# Mutating a nanobody against CheW

The target is the chemotaxis protein CheW from Desulfotomaculum sp.

Target sequence: MGQKQAVIFELDKVLYGIDIIEVQEIIRMVEITPVAESEFSTEGIVNLRGQVIPVMNLCRRLNLTTKDPDKDSRIIVTEHNGIKTGLVVDRVLEVGTYDEACTAPPGEIGFESRYLREIVKKQNNLWLILSLQELHQ

Starting nanobody, numbered sequentially along the chain: QVKLQESGGGLVQPGESLTLSCAVSVRLSSSIILGWYRQAPGKQREMVASITYSGRAIYLDSVKGRFTVSRDNTKNTVKLQMNSLKPEDTAIYYCNAKLFRGGELYHYWGQGTQVTVSS

Predicted complex (target, then binder):
Amino acid sequence: MGQKQAVIFELDKVLYGIDIIEVQEIIRMVEITPVAESEFSTEGIVNLRGQVIPVMNLCRRLNLTTKDPDKDSRIIVTEHNGIKTGLVVDRVLEVGTYDEACTAPPGEIGFESRYLREIVKKQNNLWLILSLQELHQ
Amino acid sequence: QVKLQESGGGLVQPGESLTLSCAVSVRLSSSIILGWYRQAPGKQREMVASITYSGRAIYLDSVKGRFTVSRDNTKNTVKLQMNSLKPEDTAIYYCNAKLFRGGELYHYWGQGTQVTVSS
């Protein structure tokens, strides 16, 4: 019973994941209201059915190459400890299922990032599973 | 179409327990996340607990240690055991299913069941 699932998405042509249990919605890009004096990774806020939700650009948060949003871009709305946050990603691919036994800590592949919870080795792919707790610090 | 039917709500005294149950109209699969949300008058609906097919669960901080979510994949049910109830837990409780398919996420909701904890 060590099976896990993640929403798999692309940032700068690399595959990342967020634990499925933390994902609330996946929406197309909408107009984001900028917020003055916000952090570099903050895109602004959106009003989602009367709820004001902060939106982060995940490429900027992870110091990756960024692009202007296009038709494939999505906002993944996550919830962690009762707090909702929107994450701009380059493209959402699938829900991936993996066994805990098929995971490795980030340091095992010679790359460490505070934002990574674990690495999933699938046949010909790696999925970099993110920590929402670390993303929000 | 997924249909959800809650039961088990009611009026209780502080410190008492209730068990909510929800019947799900479709066979439960690994692509379905089940959970419980609540909405008090004048407040936004909030997640109380969510549970995966394998039984991994998360909880709203204010209910951790008091509430336990469980699912029975053979009976197509999800339950919320609510212990040490407080007046702050008074709300309509909704059963929820999240279905992930093809990169899309769909929500299904029950009609809700009232839980009232007297002050």
């Amino acid at each position: 019973m060590g099976q896990k699932q993640a929403v798999i998405f692309e940032l700068d042509k690399v595959l990342y994941g967020i634990d499925i249990i933390e994902v609330q919605e996946i929406i197309r890009m909408v107009e984001i209201t900028p917020v003055a004096e916000s952090e570099f990774s903050t895109e602004g806020i959106v009003n989602l059915r009367g709820q004001v939700i902060p939106v982060m650009n995940l490429c900027r948060r992870l110091n990756l190459t960024t692009k202007d949003p296009d038709k494939d871009s999505r906002i993944i709305v996550t919830e962690h400890n009762g707090i909702k946050t929107g994450l701009v990603v380059d493209r959402v691919l699938e829900v991936g299922t993996y066994d805990e036994a098929c995971t490795a800590p980030p340091g095992e592949i010679g790359f460490e990032s505070r934002y990574l919870r674990e690495i999933v080795k699938k046949q010909n792919n790696l999925w970099l599973i993110l920590s929402l707790q670390e993303l929000h610090q | 179409q997924v249909k959800l039917q809650e039961s088990g709500g009611g009026l209780v005294q502080p410190g008492e327990s209730l068990t909510l149950s929800c019947a799900v109209s479709v066979r439960l699969s690994s692509s379905i996340i089940l959970g419980w949300y609540r909405q008090a008058p004048g407040k936004q609906r909030e997640m109380v607990a969510s549970i995966t097919y394998s039984g991994r669960a998360i909880y709203l901080d204010s209910v951790k240690g008091r509430f336990t979510v469980s699912r029975d994949n053979t009976k197509n049910t999800v339950k919320l055991q609510m212990n040490s109830l407080k007046p702050e837990d008074t709300a309509i409780y909704y059963c929820n299913a999240k279905l992930f398919r093809g990169g899309e996420l769909y929500h299904y909701w029950g009609q809700g069941t009232q839980v009232t904890v007297s002050s």

All structures and binding outcomes here are computational predictions, and none has been measured.

## I32->T

What happens when I32->T puts a smaller, more polar side chain in the binder's CDR1? Predicted binding is far stronger, and this design becomes the running best. Neither residue makes steady contact with CheW, but the binder's neighbouring S31 now rests against target V95. The effect may be indirect, through the way the loop sits.

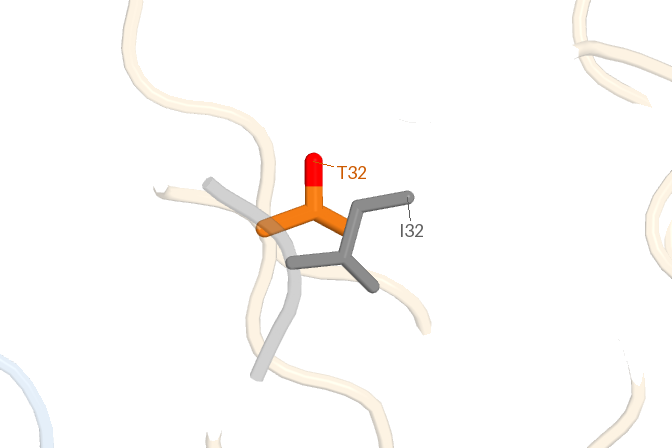
I32->T, with no target residue near enough to draw; in close-ups, the old side chain is gray, the new one orange and target residues blue. Throughout, dashed lines are the polar contacts of just the one model drawn; the description keeps to bonds found in a majority of the models.

## G103->A

With T32 in place, does adding a methyl group to CDR3 through G103->A matter? Predicted binding is about the same, so G103 stays. Glycine only grazes target I26, V92 and L93, whereas alanine settles against V92. However, the binder's F100 loses contact with target V23 and I26, which may cancel the gain.

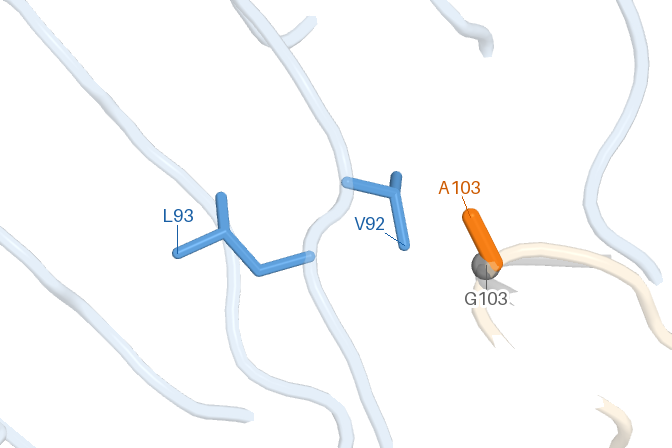
G103->A beside target V92 and L93.

## S54->T

What does an extra methyl group do in CDR2, with S54->T? The design is a poorer predicted binder and is set aside. Serine only brushes target Q3, while threonine lies against it and hydrogen-bonds to its backbone. Elsewhere, the binder's Y37 loses its hydrogen bond to target Q24, so the local gain may come at a wider cost.

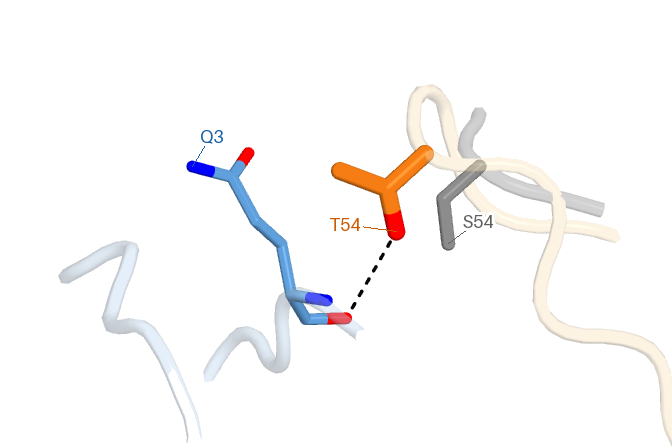
S54->T beside target Q3.

## L105->N

How does CDR3 respond to the polar amide of L105->N? Predicted binding is far weaker, and leucine stays. Leucine lies against target V23, Q24 and I26. Asparagine contacts E25 and I26 and hydrogen-bonds to the I26 backbone, while the binder's F100 leaves target V7. A new hydrogen bond apparently cannot replace a hydrophobic side chain on this partly nonpolar surface.

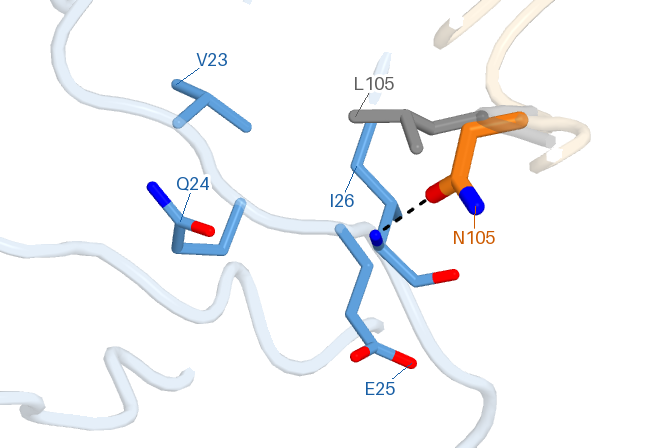
L105->N with target V23, Q24, E25 and I26.

## S50->T

What follows when S50->T slightly enlarges a CDR2 side chain? The design is predicted to bind worse than the running best and is dropped. Serine and threonine both just skim target I21, and the binder's L105 gains contact with target E25. These contacts do not explain the decline.

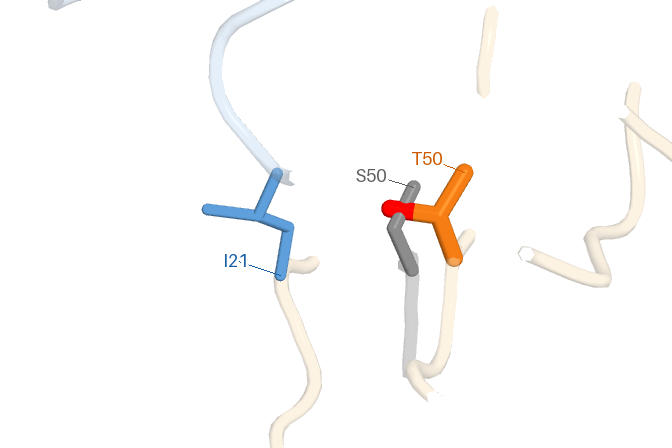
S50->T beside target I21.

## T52->A

What if T52->A trims a nearby CDR2 residue? Predicted binding is weaker, so T52 remains. Threonine sits against target I21, whereas alanine makes only glancing contact with Q5 and I21. The shorter side chain probably leaves that hydrophobic isoleucine less well covered.

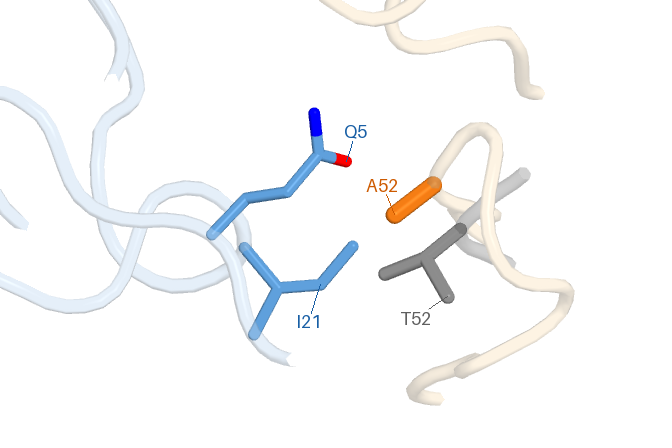
T52->A with target Q5 and I21.

## S50->F

How does an aromatic ring fare in CDR2, with S50->F? This is a poorer predicted binder, and serine stays. Phenylalanine presses against target I21, which serine hardly reaches, and the binder's L105 picks up target E25. But the binder's Y37 loses its hydrogen bond to target Q24, and its F100 loses target V23. Accommodating the ring may disturb the fit elsewhere.

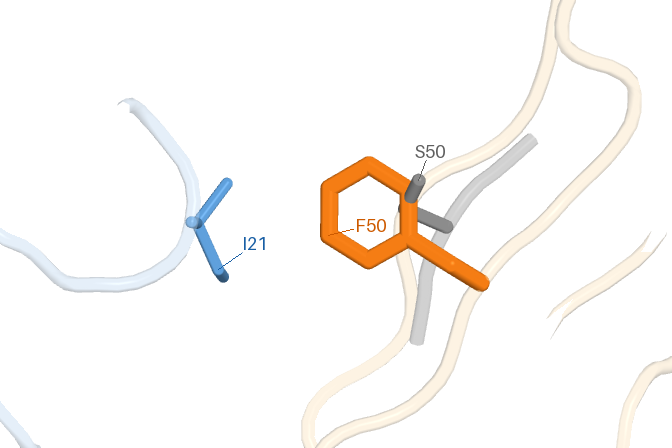
S50->F beside target I21.

## L105->P

What comes of constraining the CDR3 backbone with L105->P? The design is predicted to bind far worse and is discarded. Leucine contacts target V23, Q24 and I26, but the proline variant cannot be placed reliably on CheW, so its contacts are unknown. Proline restricts backbone shape and lacks an amide hydrogen, and either property might upset this loop.

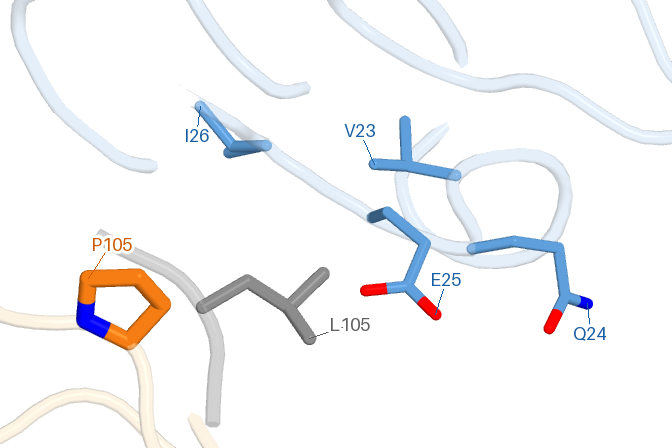
L105->P laid onto the earlier design's pose, with target V23, Q24, E25 and I26.

## E104->D

Does it matter if E104->D shortens an acidic side chain in CDR3? Predicted binding is essentially unchanged, and the running best keeps E104. Glutamate forms a salt bridge with target R74, while aspartate finds no steady partner. That bridge seems to contribute little, as is common for charge pairs exposed to water.

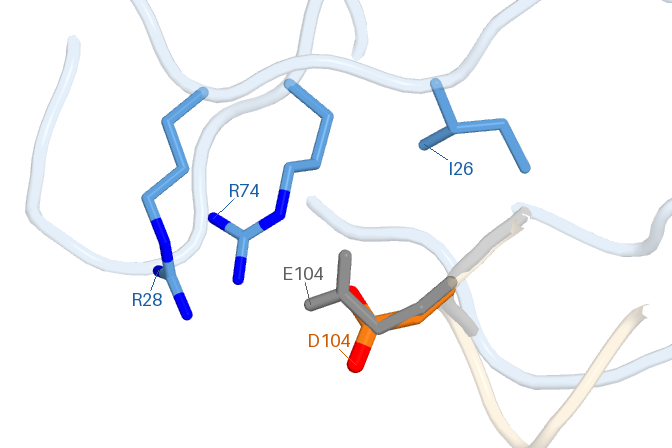
E104->D with target I26, R28 and R74.

## R56->Y

And if R56->Y exchanges a positive charge in CDR2 for an aromatic ring? Predicted binding is far weaker, so arginine is retained. The salt bridge to target D19 disappears, and tyrosine leans on target I21 instead. This charge pair appears to matter much more than the one made by the binder's E104, and nonpolar contact does not make up for it.

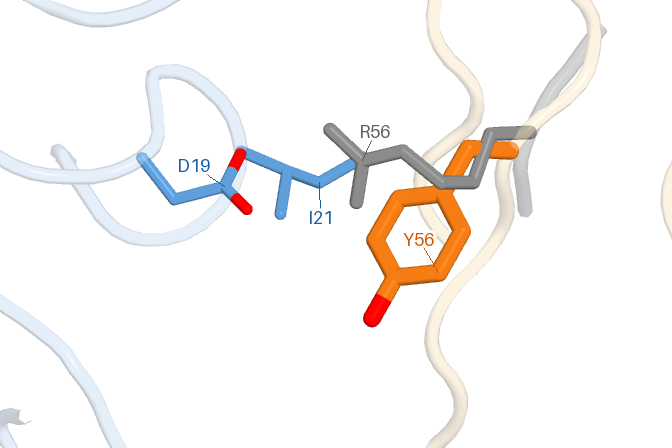
R56->Y with target D19 and I21.

## H107->L

What does the hydrophobic mutation H107->L do in CDR3? The design is predicted to bind about as well as the running best, which keeps H107. Histidine's hydrogen bond to the target Q24 backbone gives way to leucine's contact with target E25. Meanwhile, the binder's K98 trades its hydrogen bond to the target V23 backbone for one to Q24. The exchanges may roughly balance.

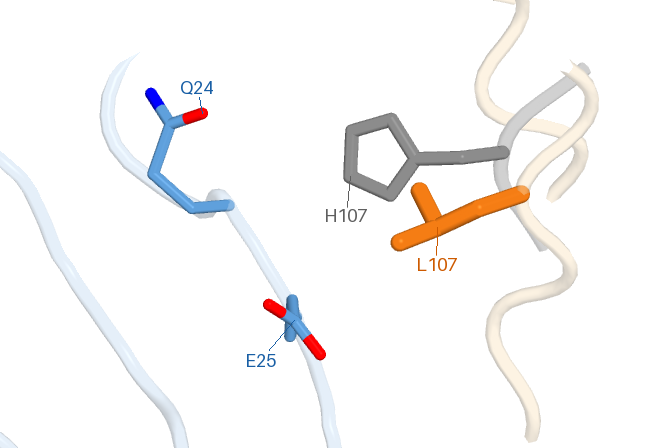
H107->L with target Q24 and E25.

## L105->I

Does moving a side-chain branch, as L105->I does, make a difference? It gives a poorer predicted binder, which is not kept. The pose shifts, and isoleucine contacts target E25 and I26, with a hydrogen bond between its backbone and that of I26, but gives up leucine's contacts with V23 and Q24. The binder's F100 moves from target V7 and I20 to V92 and E94. Since both isomers are hydrophobic, shape probably matters here too.

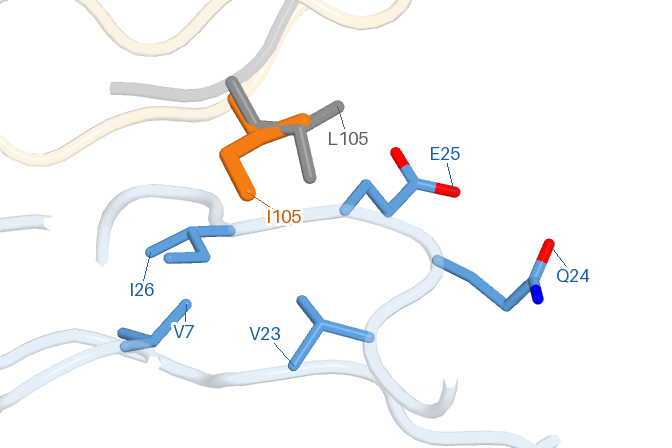
L105->I with target V7, V23, Q24, E25 and I26.

## S54->G

What happens when S54->G removes a CDR2 side chain altogether? Predicted binding hardly changes, and S54 stays. Serine's touch on target Q3 is faint, and glycine has no steady contact, so there seems to be little to lose.

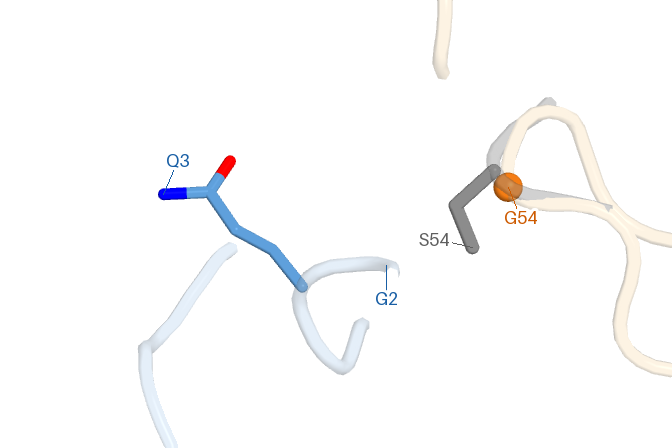
S54->G with target G2 and Q3.

## H107->E

How is a negative charge received in CDR3, with H107->E? The design is predicted to bind far worse and is dropped. Histidine's hydrogen bond to the target Q24 backbone is gone, and glutamate lies near target E25. The pose shifts, and the binder's K98 loses its bond to the target V23 backbone. Because neutral leucine is tolerated here, repulsion between the acids is the likely cause.

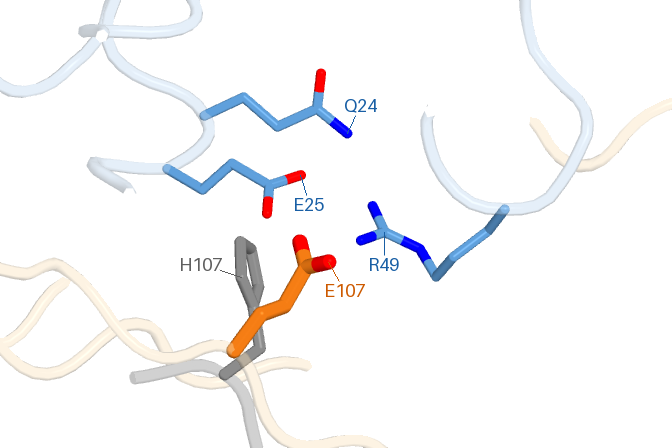
H107->E with target Q24, E25 and R49.

## L105->M

What about the unbranched side chain of L105->M? Predicted binding is stronger, and this design, carrying T32 and M105, becomes the running best. In a shifted pose, methionine leaves target V23 and Q24, keeps I26, reaches I20 and forms a backbone hydrogen bond with I26. The binder's S54, R56 and K98 gain contacts with target Q3, I21 and Q24, respectively.

The binder's Y37 loses its bond to target Q24, and its F100 leaves target V7 and I20. Isoleucine brings those same losses and the same backbone bond, so they cannot alone decide the outcome. Methionine's advantage may be a flexible hydrophobic chain long enough to cover I20 as F100 moves away.

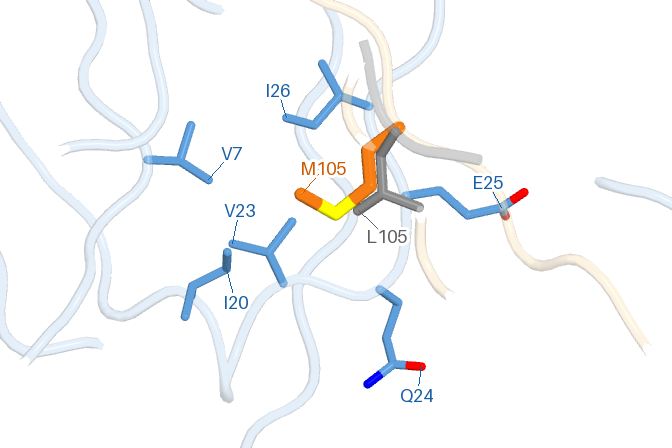
L105->M with target V7, I20, V23, Q24, E25 and I26.

## S31->T

On this background, what does S31->T do in CDR1? The design is a comparable predicted binder, so S31 remains. Both serine and threonine rest against target V95, and the added methyl group finds no new partner.

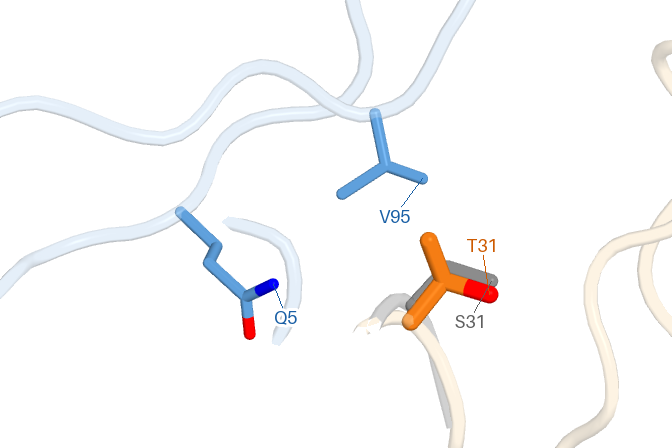
S31->T with target Q5 and V95.

## K98->R

Does exchanging one positive CDR3 residue for another, K98->R, change anything? The design is predicted to bind better, and R98 joins T32 and M105 in the running best. Both residues hydrogen-bond to the target V23 backbone and lie against Q24, so the contacts do not explain the gain. Arginine's broad, flat guanidinium group may make the same interactions with better geometry.

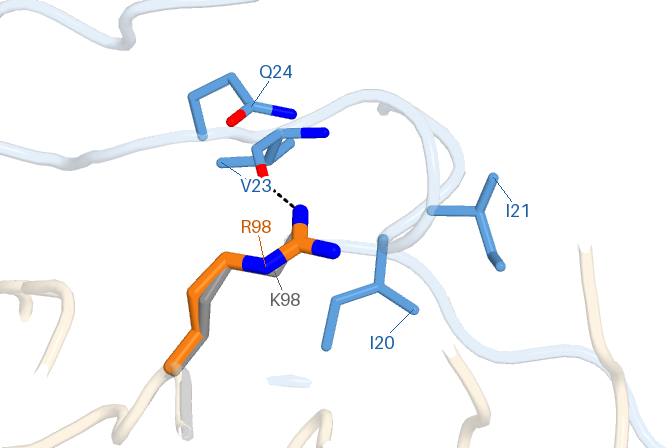
K98->R with target I20, I21, V23 and Q24.

## H107->E alongside R98 and M105

How does H107->E fare now that the binder carries R98 and M105? Predicted binding is again far weaker, and histidine stays. Here histidine hydrogen-bonds to both the backbone and side chain of target Q24 and rests against E25. Glutamate gives these up and puts its charge near E25, while the binder's S54 loses its bond to target Q3. The same result on a different background strengthens the case for repulsion.

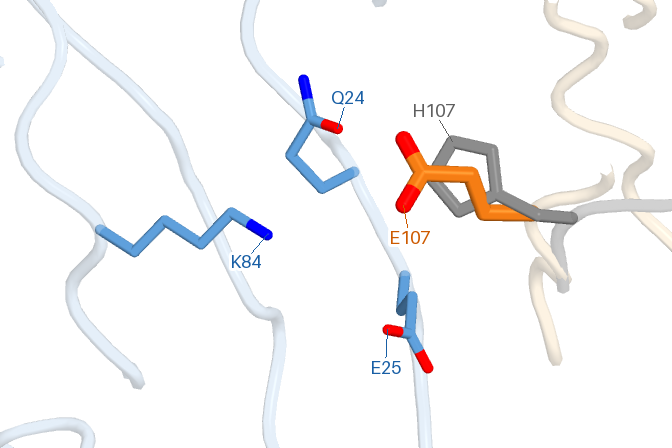
H107->E with target Q24, E25 and K84.

## What CheW wants from a binder

The best design overall carries I32->T/K98->R/L105->M. It is a far better predicted binder than the starting nanobody, and its interface is modelled with confidence.

Final sequence: QVKLQESGGGLVQPGESLTLSCAVSVRLSSSTILGWYRQAPGKQREMVASITYSGRAIYLDSVKGRFTVSRDNTKNTVKLQMNSLKPEDTAIYYCNARLFRGGEMYHYWGQGTQVTVSS

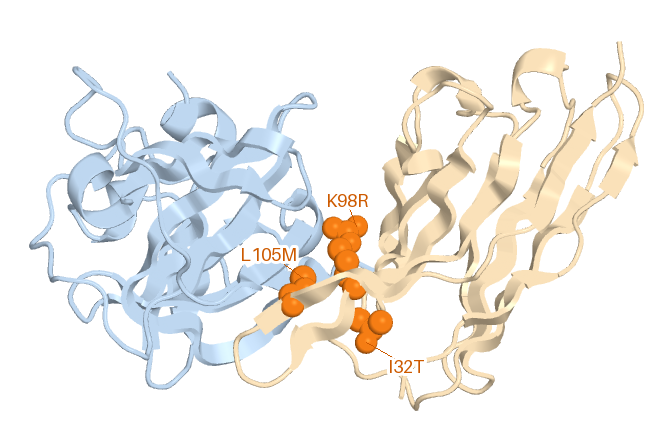
The whole final complex, with the target pale blue, the binder pale orange and the side chains of I32->T/K98->R/L105->M as orange spheres.

The predictions favor a CDR3 that combines hydrophobic contact with hydrogen bonds to the target backbone from V23 to I26. At binder position 105, flexible methionine does best of those tried, covering target I20, E25 and I26, while the binder's aromatic F100 lies against target I26, V92, E94 and V95. Arginine is preferred to lysine at binder position 98, and either histidine or leucine serves at 107.

In the binder's CDR2, the predictions favor positive R56 opposite target D19, T52 against target I21, and small residues at 50 and 54. In CDR1, they strongly prefer threonine to isoleucine at 32, even without a steady target contact.

The binder mutations to avoid, by these predictions, are an acid at 107 near target E25, loss of the charge at 56, asparagine, proline or isoleucine at 105, alanine at 52, and added bulk at 50 or 54. A new local contact does not ensure stronger predicted binding, so each needs weighing against what the rest of the interface gives up.